The target was an archaeal protein of the class II aldolase/adducin family, from a member of the Nitrososphaerales. Its binding site combined hydrophobic strand and loop residues with nearby helices and a scattering of charged side chains.

Target sequence: MRALYLRGLVSSLSDNISARAPESRFFWITPTGLAKYGLKEGNLVKMGTDGRIMKGAHKPSREWRLHMEILKARKDVNAVVHTHNPITIGITMVGKTFKPITAEASAMLRRVKILPFERPGSEELCKMVGKNIVGRNALILRRHGVIGVGSSLNEARAIVEAMEEDAIAQMVMRIFHKGRP

The starting design was a 64-residue minibinder: MSRRRRRRLSDDEIDRLVDAAQAELRRENERSGNDDPPRTMRGLFYILQGIIDDGVQLVDDDDD

A model of the two together, with the target as the first chain:
């Protein structure tokens, strides 16, 4: 039950997650999507916050630079979760703000910002993310996905989960308020 | 009991923890014949959580 709703709402193949011990100059990140299938060797990739690969049998997630830039910008962050939250993406295709409507998301999310589209994996996206994560615990990457951060992995995961749950509630609210033939 | 301290694991200690945890995940996958990406991702999630948790540990003094 503990991870069931995440499996039902978010693709595990595209998700990428990183963690570091507090104050470490190294972090561990999930490998590129194809390397997640039934791996028999070390799955996680150790990287420096300088972008060097230190350890691991596989290439890191294609989005490793996002994680690096966040961890460089935020000494208080030990965990980064990047998921492709389809309902959050859908309800934020237009507009400038994501304003939570559920009590849980309202309590957890602080000043969520929607960033303009940049190509996944691009240097432009990573710079923009590093700049905009300062003072926030979540970002929405238009047409792409979401980022949640925290001092623990459970906190970072809870943020992206609360965002998708709130987006579902917002979608339902919009459907019922349209009320037209 | 009144003197608990936090001790950070070294990078080498964390590496050994991760190696051991991944070896355990690999053994579980081999036993189950696991081709299930969601189960593998849950295992990796728990390993990553352990890096954070074990990076700061409360240690008890052995002798008072």
């Amino acid at each position: 039950m503990r991870a069931l709703y995440l499996r039902g709402l978010v693709s595990s193949l595209s998700d990428n997650i990183s963690a570091r011990a507090p104050e470490s100059r190294f972090f561990w990140i999930t490998p590129t999507g194809l390397a997640k299938y039934g791996l028999k060797e070390g799955n996680l990739v150790k990287m420096g916050t300088d972008g060097r690969i230190m350890k691991g049998a596989h290439k890191p997630s294609r989005e490793w630079r996002l994680h690096m830039e966040i961890l460089k910008a935020r000494k208080d962050v030990n965990a980064v979760v990047h998921t492709h939250n389809p309902i959050t993406i859908g309800i934020t295709m237009v507009g400038k703000t994501f304003k939570p409507i559920t009590a849980e998301a309202s309590a957890m999310l602080r000043r969520v910002k929607i960033l303009p589209f940049e190509r996944p994996g691009s240097e432009e996206l990573c710079k923009m993310v590093g700049k905009n994560i300062v003072g926030r615990n979540a970002l929405i990457l238009r047409r792409h996905g979401v980022i949640g951060v925290g001092s623990s992995l459970n906190e970072a995961r809870a943020i992206v989960e609360a965002m998708e749950e709130d987006a579902i509630a917002q979608m339902v609210m919009r459907i019922f308020h349209k009320g037209r033939p | 009991m009144s003197r608990r301290r936090r001790r950070r694991l070294s990078d080498d200690e964390i590496d050994r923890l991760v190696d051991a945890a991944q070896a355990e995940l690999r053994r579980e996958n081999e036993r189950s014949g696991n081709d299930d990406p969601p189960r593998t991702m849950r295992g990796l999630f728990y390993i990553l959580q352990g890096i954070i948790d074990d990076g700061v540990q409360l240690v008890d003094d052995d002798d008072d």

All structures and binding outcomes described here came from computation rather than measurement.

The binder met the target mainly through two helices. The first ran past target W28, K40, K46 and K55, making several polar contacts. The second laid hydrophobic side chains against target I17, A19, W28, L44 and L153. Each candidate added mutations to the parent sequence, meaning the best design so far, and was compared with it.

## Candidate 1: L44Y/L48I

The pair L44Y/L48I was predicted to destabilize the complex severely. In the parent sequence, binder L44 rested against target N43 and L44, while binder L48 sat among target I17, A19, W28 and L44. The mutant could not be placed reliably. A bulky tyrosine or an isoleucine branching close to the backbone may have fitted poorly, but their effects could not be separated.

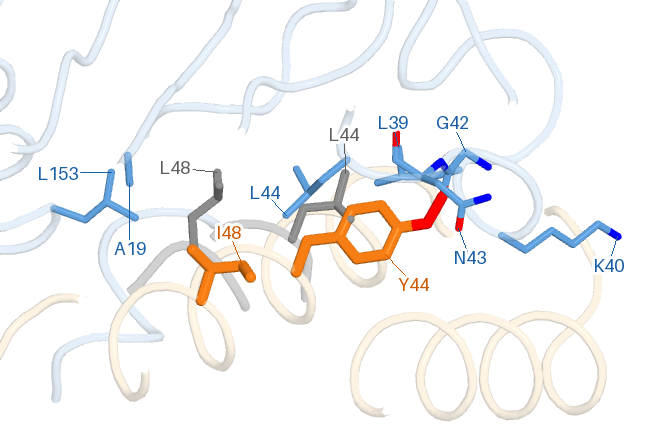
Binder mutations L48I and L44Y, with old side chains in gray, new ones in orange and target residues, including A19, N43, L44 and L153, in blue. Only one of the repeated predictions is pictured each time, with dashes for its possible hydrogen bonds; the discussion ignores those that don't recur across predictions.

## Candidate 2: E30D/P38L/L48M/Q49P

With E30D/P38L/L48M/Q49P, the prediction was a much less stable complex. The binder shifted: L38 reached target S12 and L13, D30 grazed target K40, and M48 stayed in the hydrophobic patch, but F45 left target L153 and R157. P49 lost glutamine's hydrogen bond to target N154. Since proline also tends to disrupt helices, it was a plausible cause.

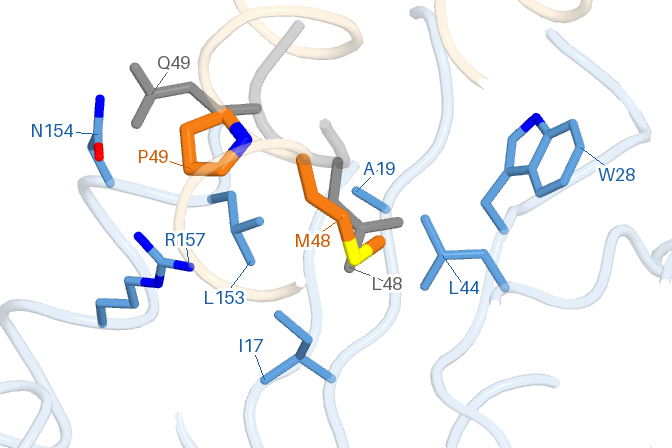
L48M and Q49P beside target I17, A19, W28, L153 and N154.

## Candidate 3: R26Y/N34Q/T40S/L48I

Combining R26Y/N34Q/T40S/L48I was predicted to destabilize the complex greatly, leaving no dependable binding geometry. Binder R26 had hydrogen-bonded to the backbone of target K40, whereas binder N34 and T40 had made little or no contact. That suggested position 26 or 48 as the source of the loss.

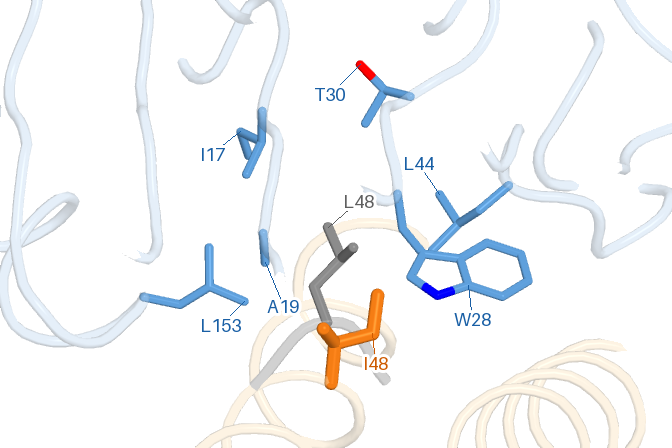
L48I among target I17, A19, W28 and L44.

## Candidate 4: V18A/I51M

A large predicted destabilization followed V18A/I51M. Binder V18 and I51 had both leaned on target W28, one from each helix, and I51 also met target R20 and A21. The new contacts were uncertain, but shrinking one side chain and making the other more flexible may have loosened the packing around the tryptophan.

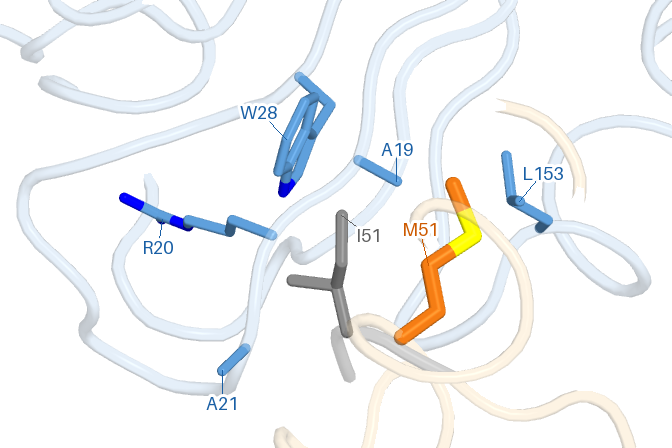
I51M near target R20, A21 and W28.

## Candidate 5: D15K/M41E/L44Y/L48I

D15K/M41E/L44Y/L48I was predicted to be strongly destabilizing, with no clear placement of the binder. D15K replaced the salt bridge partner of target K46 with a like charge, and M41E put an acid where methionine had lain against target K36. Neither could be judged here, because L44Y/L48I had already caused a large loss without them.

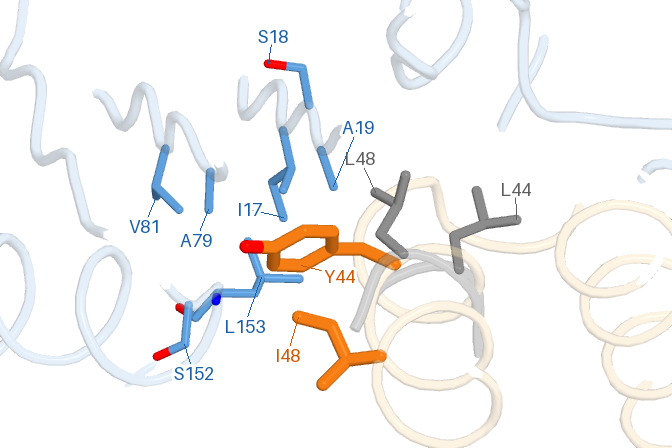
L44Y and L48I laid onto the parent's pose, with target I17, S18, A19 and L153.

## Candidate 6: E24N/R42I

E24N/R42I left the predicted stability about the same. Binder position 24 made no lasting contact before or after. I42 gained packing against target R7, where the original arginine had no steady partner, but the added contact brought no net benefit. The starting design remained the parent sequence.

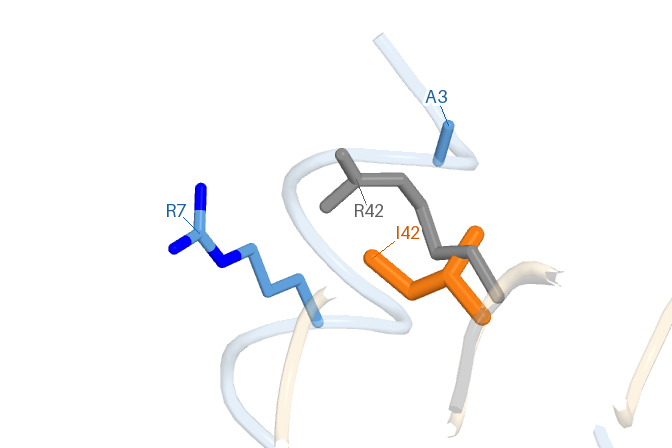
R42I beside target A3 and R7.

## Candidate 7: D19N/R26K

The mutations D19N/R26K were predicted to destabilize the complex sharply, and the binder's position became uncertain. Both were chemically modest swaps. However, neutral asparagine could not keep the salt bridge from binder D19 to target K55, and lysine may not have reproduced arginine's hydrogen bond to the backbone of target K40.

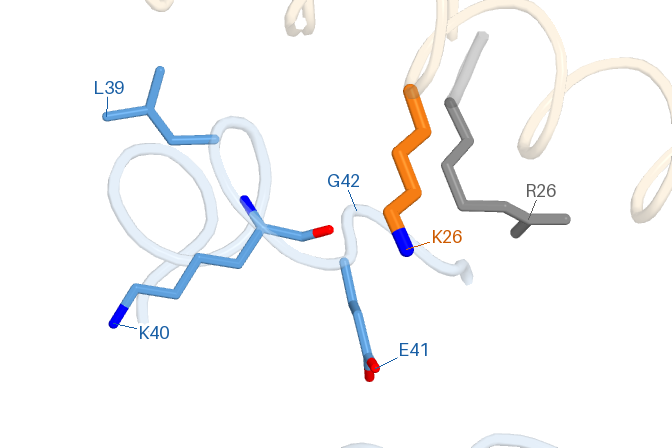
R26K next to target L39, K40, E41 and G42.

## Candidate 8: L48A/Q49S

For L48A/Q49S, the computed complex was far less stable, and no trustworthy arrangement emerged. Alanine probably left a gap where binder L48 had met target I17, A19, W28 and L44. Serine may likewise have been too short to replace binder Q49 against target L153 and N154.

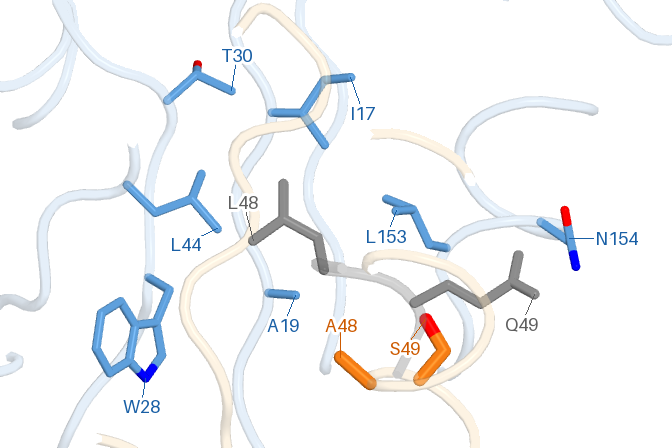
L48A and Q49S laid onto the parent's pose, with target I17, A19, W28, L153 and N154.

## Candidate 9: R8Y/R42Q

R8Y/R42Q was predicted neither to stabilize nor to destabilize the complex appreciably. Binder Y8 traded a salt bridge with target E23 and a hydrogen bond to the P22 backbone for packing against target A21 and P22, while Q42 brushed target S11.

The binder also shifted, so that its I14 gained contact with target W28 as its I51 lost it. Gains and losses may have cancelled, and neither mutation was kept.

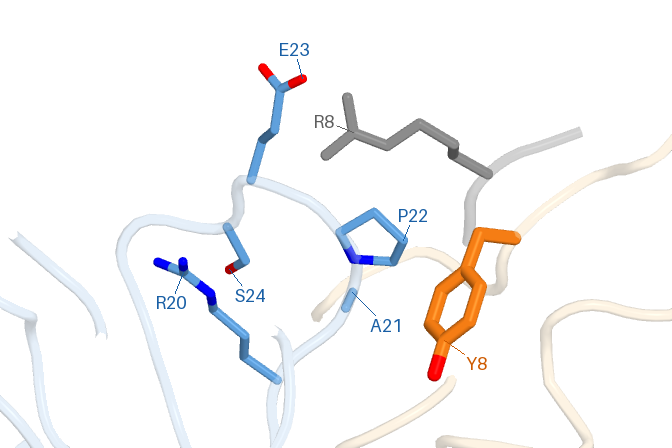
R8Y alongside target A21, P22 and E23.

## Candidate 10: R8K/L48V

Predicted stability fell steeply with R8K/L48V, and the new contacts could not be established. Candidate 9 had tolerated losing binder R8's polar contacts, which made L48V the likelier cause. Valine, shorter than leucine and less suited to a helix, may not have reached far enough toward target I17 and A19.

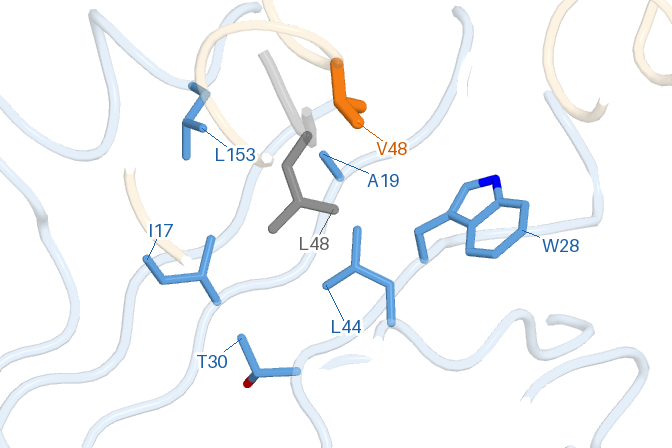
L48V facing target I17, A19, W28 and L44.

## Candidate 11: D15W/I52K

Together, D15W/I52K were predicted to destabilize the complex heavily. Tryptophan removed the charge that had paired with target K46. Lysine introduced a charge where binder I52 had nestled among target A19, N78, S152 and L153, and burying a charge is usually costly. Either could explain why no convincing bound structure appeared.

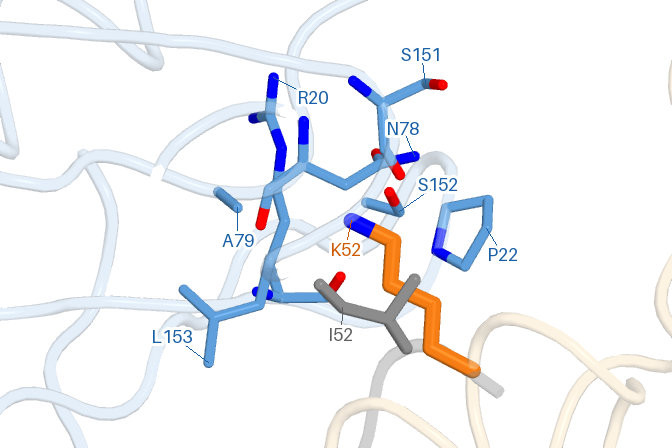
I52K laid onto the parent's pose, near target N78, S152 and L153.

## Candidate 12: D15N/R42W

D15N/R42W produced a major predicted destabilization, with the binding mode unresolved. Binder R42 had no steady contact, and candidates with isoleucine or glutamine there had fared about as well as the parent. Losing the salt bridge from binder D15 to target K46 was therefore a reasonable explanation, although tryptophan might also have been too large at position 42.

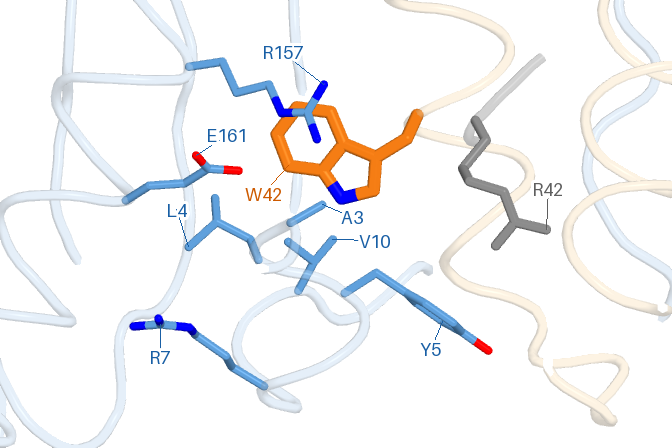
R42W with target L4, R7, V10 and R157.

## Candidate 13: R26H/D35T/P38R/L48M

The set R26H/D35T/P38R/L48M was predicted to stabilize the complex. Binder M48 kept leucine's contacts with target I17, A19 and L44, and exchanged W28 for S18. Its flexible, unbranched side chain may have suited this surface, though no mutation could be credited alone. L48M had also appeared in candidate 2, suggesting that its companions caused that loss.

Binder H26 preserved the hydrogen bond to the backbone of target K40, R38 lightly touched target L13, and T35 gave up a faint contact with target Y37. Elsewhere, binder D11 gained a salt bridge with target K46. All four mutations entered the parent sequence.

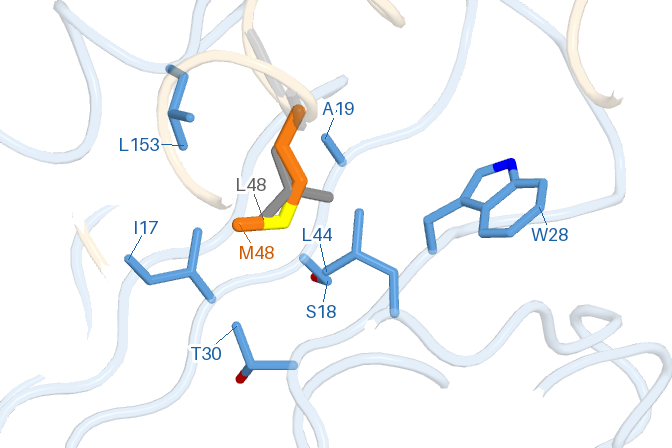
L48M among target I17, S18, A19, W28 and L44.

## Candidate 14: Y46D/G55S

Adding Y46D/G55S was predicted to stabilize the complex further. Binder S55 settled against target A21, which glycine had only skimmed, while D46 lost tyrosine's marginal contact with target L4. Binder Q49 gained hydrogen bonds to the backbone of target L153 and N154, although I52 lost contact with target L153.

Serine may have filled a small gap, or the pair may have helped the second helix seat better. Both mutations were carried forward.

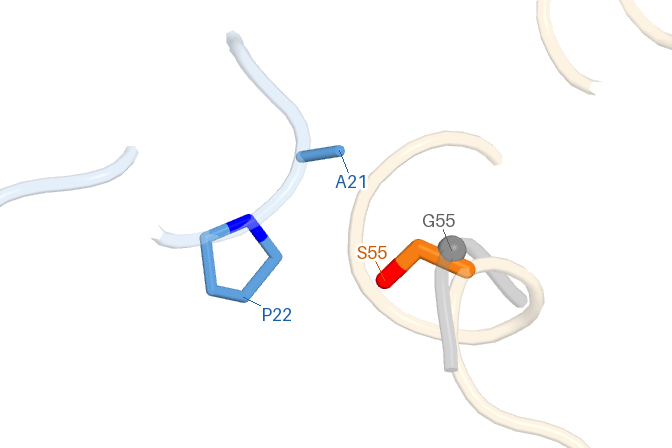
G55S beside target A21 and P22.

## Candidate 15: I14D/R38Y/M41A/I52E

I14D/R38Y/M41A/I52E was predicted to destabilize the complex drastically, giving no reliable pose, and was discarded. In the parent sequence, binder I14 had grazed target W28, R38 lay against target L13, and M41 covered target T30 and L34. Binder I52 had packed against target A19, N78 and S152. As in candidate 11, a charge at position 52 may have been costly, but the other mutations clouded that inference.

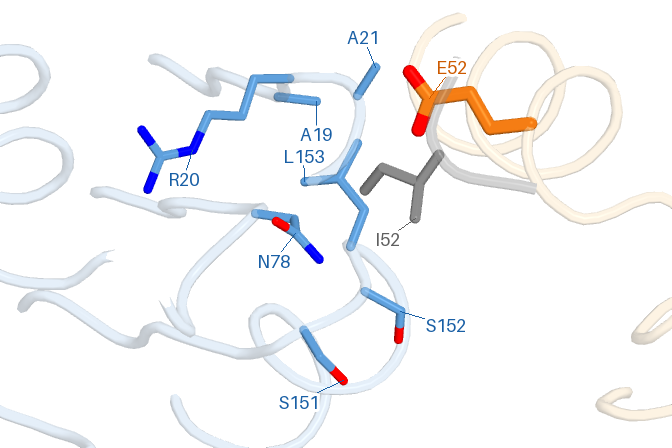
I52E laid onto the parent's pose, near target A19, N78 and S152.

## What the predictions favored

The best design was candidate 14, which carried R26H/D35T/P38R/Y46D/L48M/G55S relative to the start. It was predicted to form a far more stable complex than the starting design, with a confidently modelled interface.

Final sequence: MSRRRRRRLSDDEIDRLVDAAQAELHRENERSGNTDPRRTMRGLFDIMQGIIDDSVQLVDDDDD

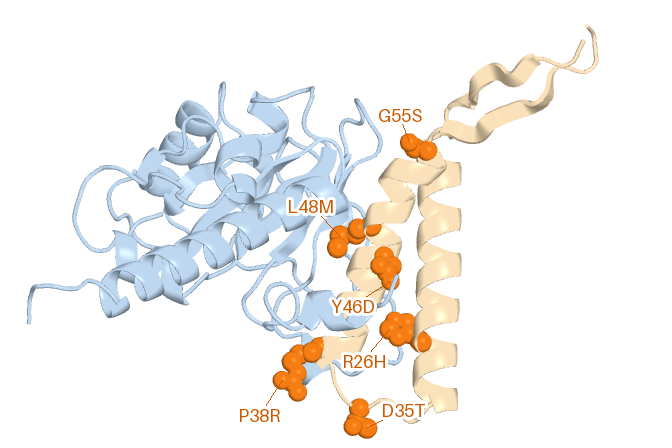
The whole final complex, with the target in pale blue, the binder in pale orange and side chains that differ from the start as orange spheres.

The predictions favored a hydrophobic face on the binder's second helix, built from M41, L44, F45, I47, M48, I51 and I52. At its center, position 48 carried leucine or methionine in every design that fared well, reaching target I17, A19 and L44. Binder V18 and I51 supplied nonpolar packing against target W28, and the small S55 fitted against target A21.

Around that face, the favored designs kept acids at binder positions 15 and 19, opposite target K46 and K55. They also offered hydrogen bonds to the target backbone from Q22, from arginine or histidine at position 26 and, in the best design, from Q49. Binder positions 8, 24 and 42 tolerated some substitutions without a net gain.

The changes to avoid, each seen only in combination, were isoleucine or smaller residues at binder position 48, a charge at 52, tyrosine at 44, proline or serine at 49, the V18A/I51M pair, and removal of the acid at 15 or 19.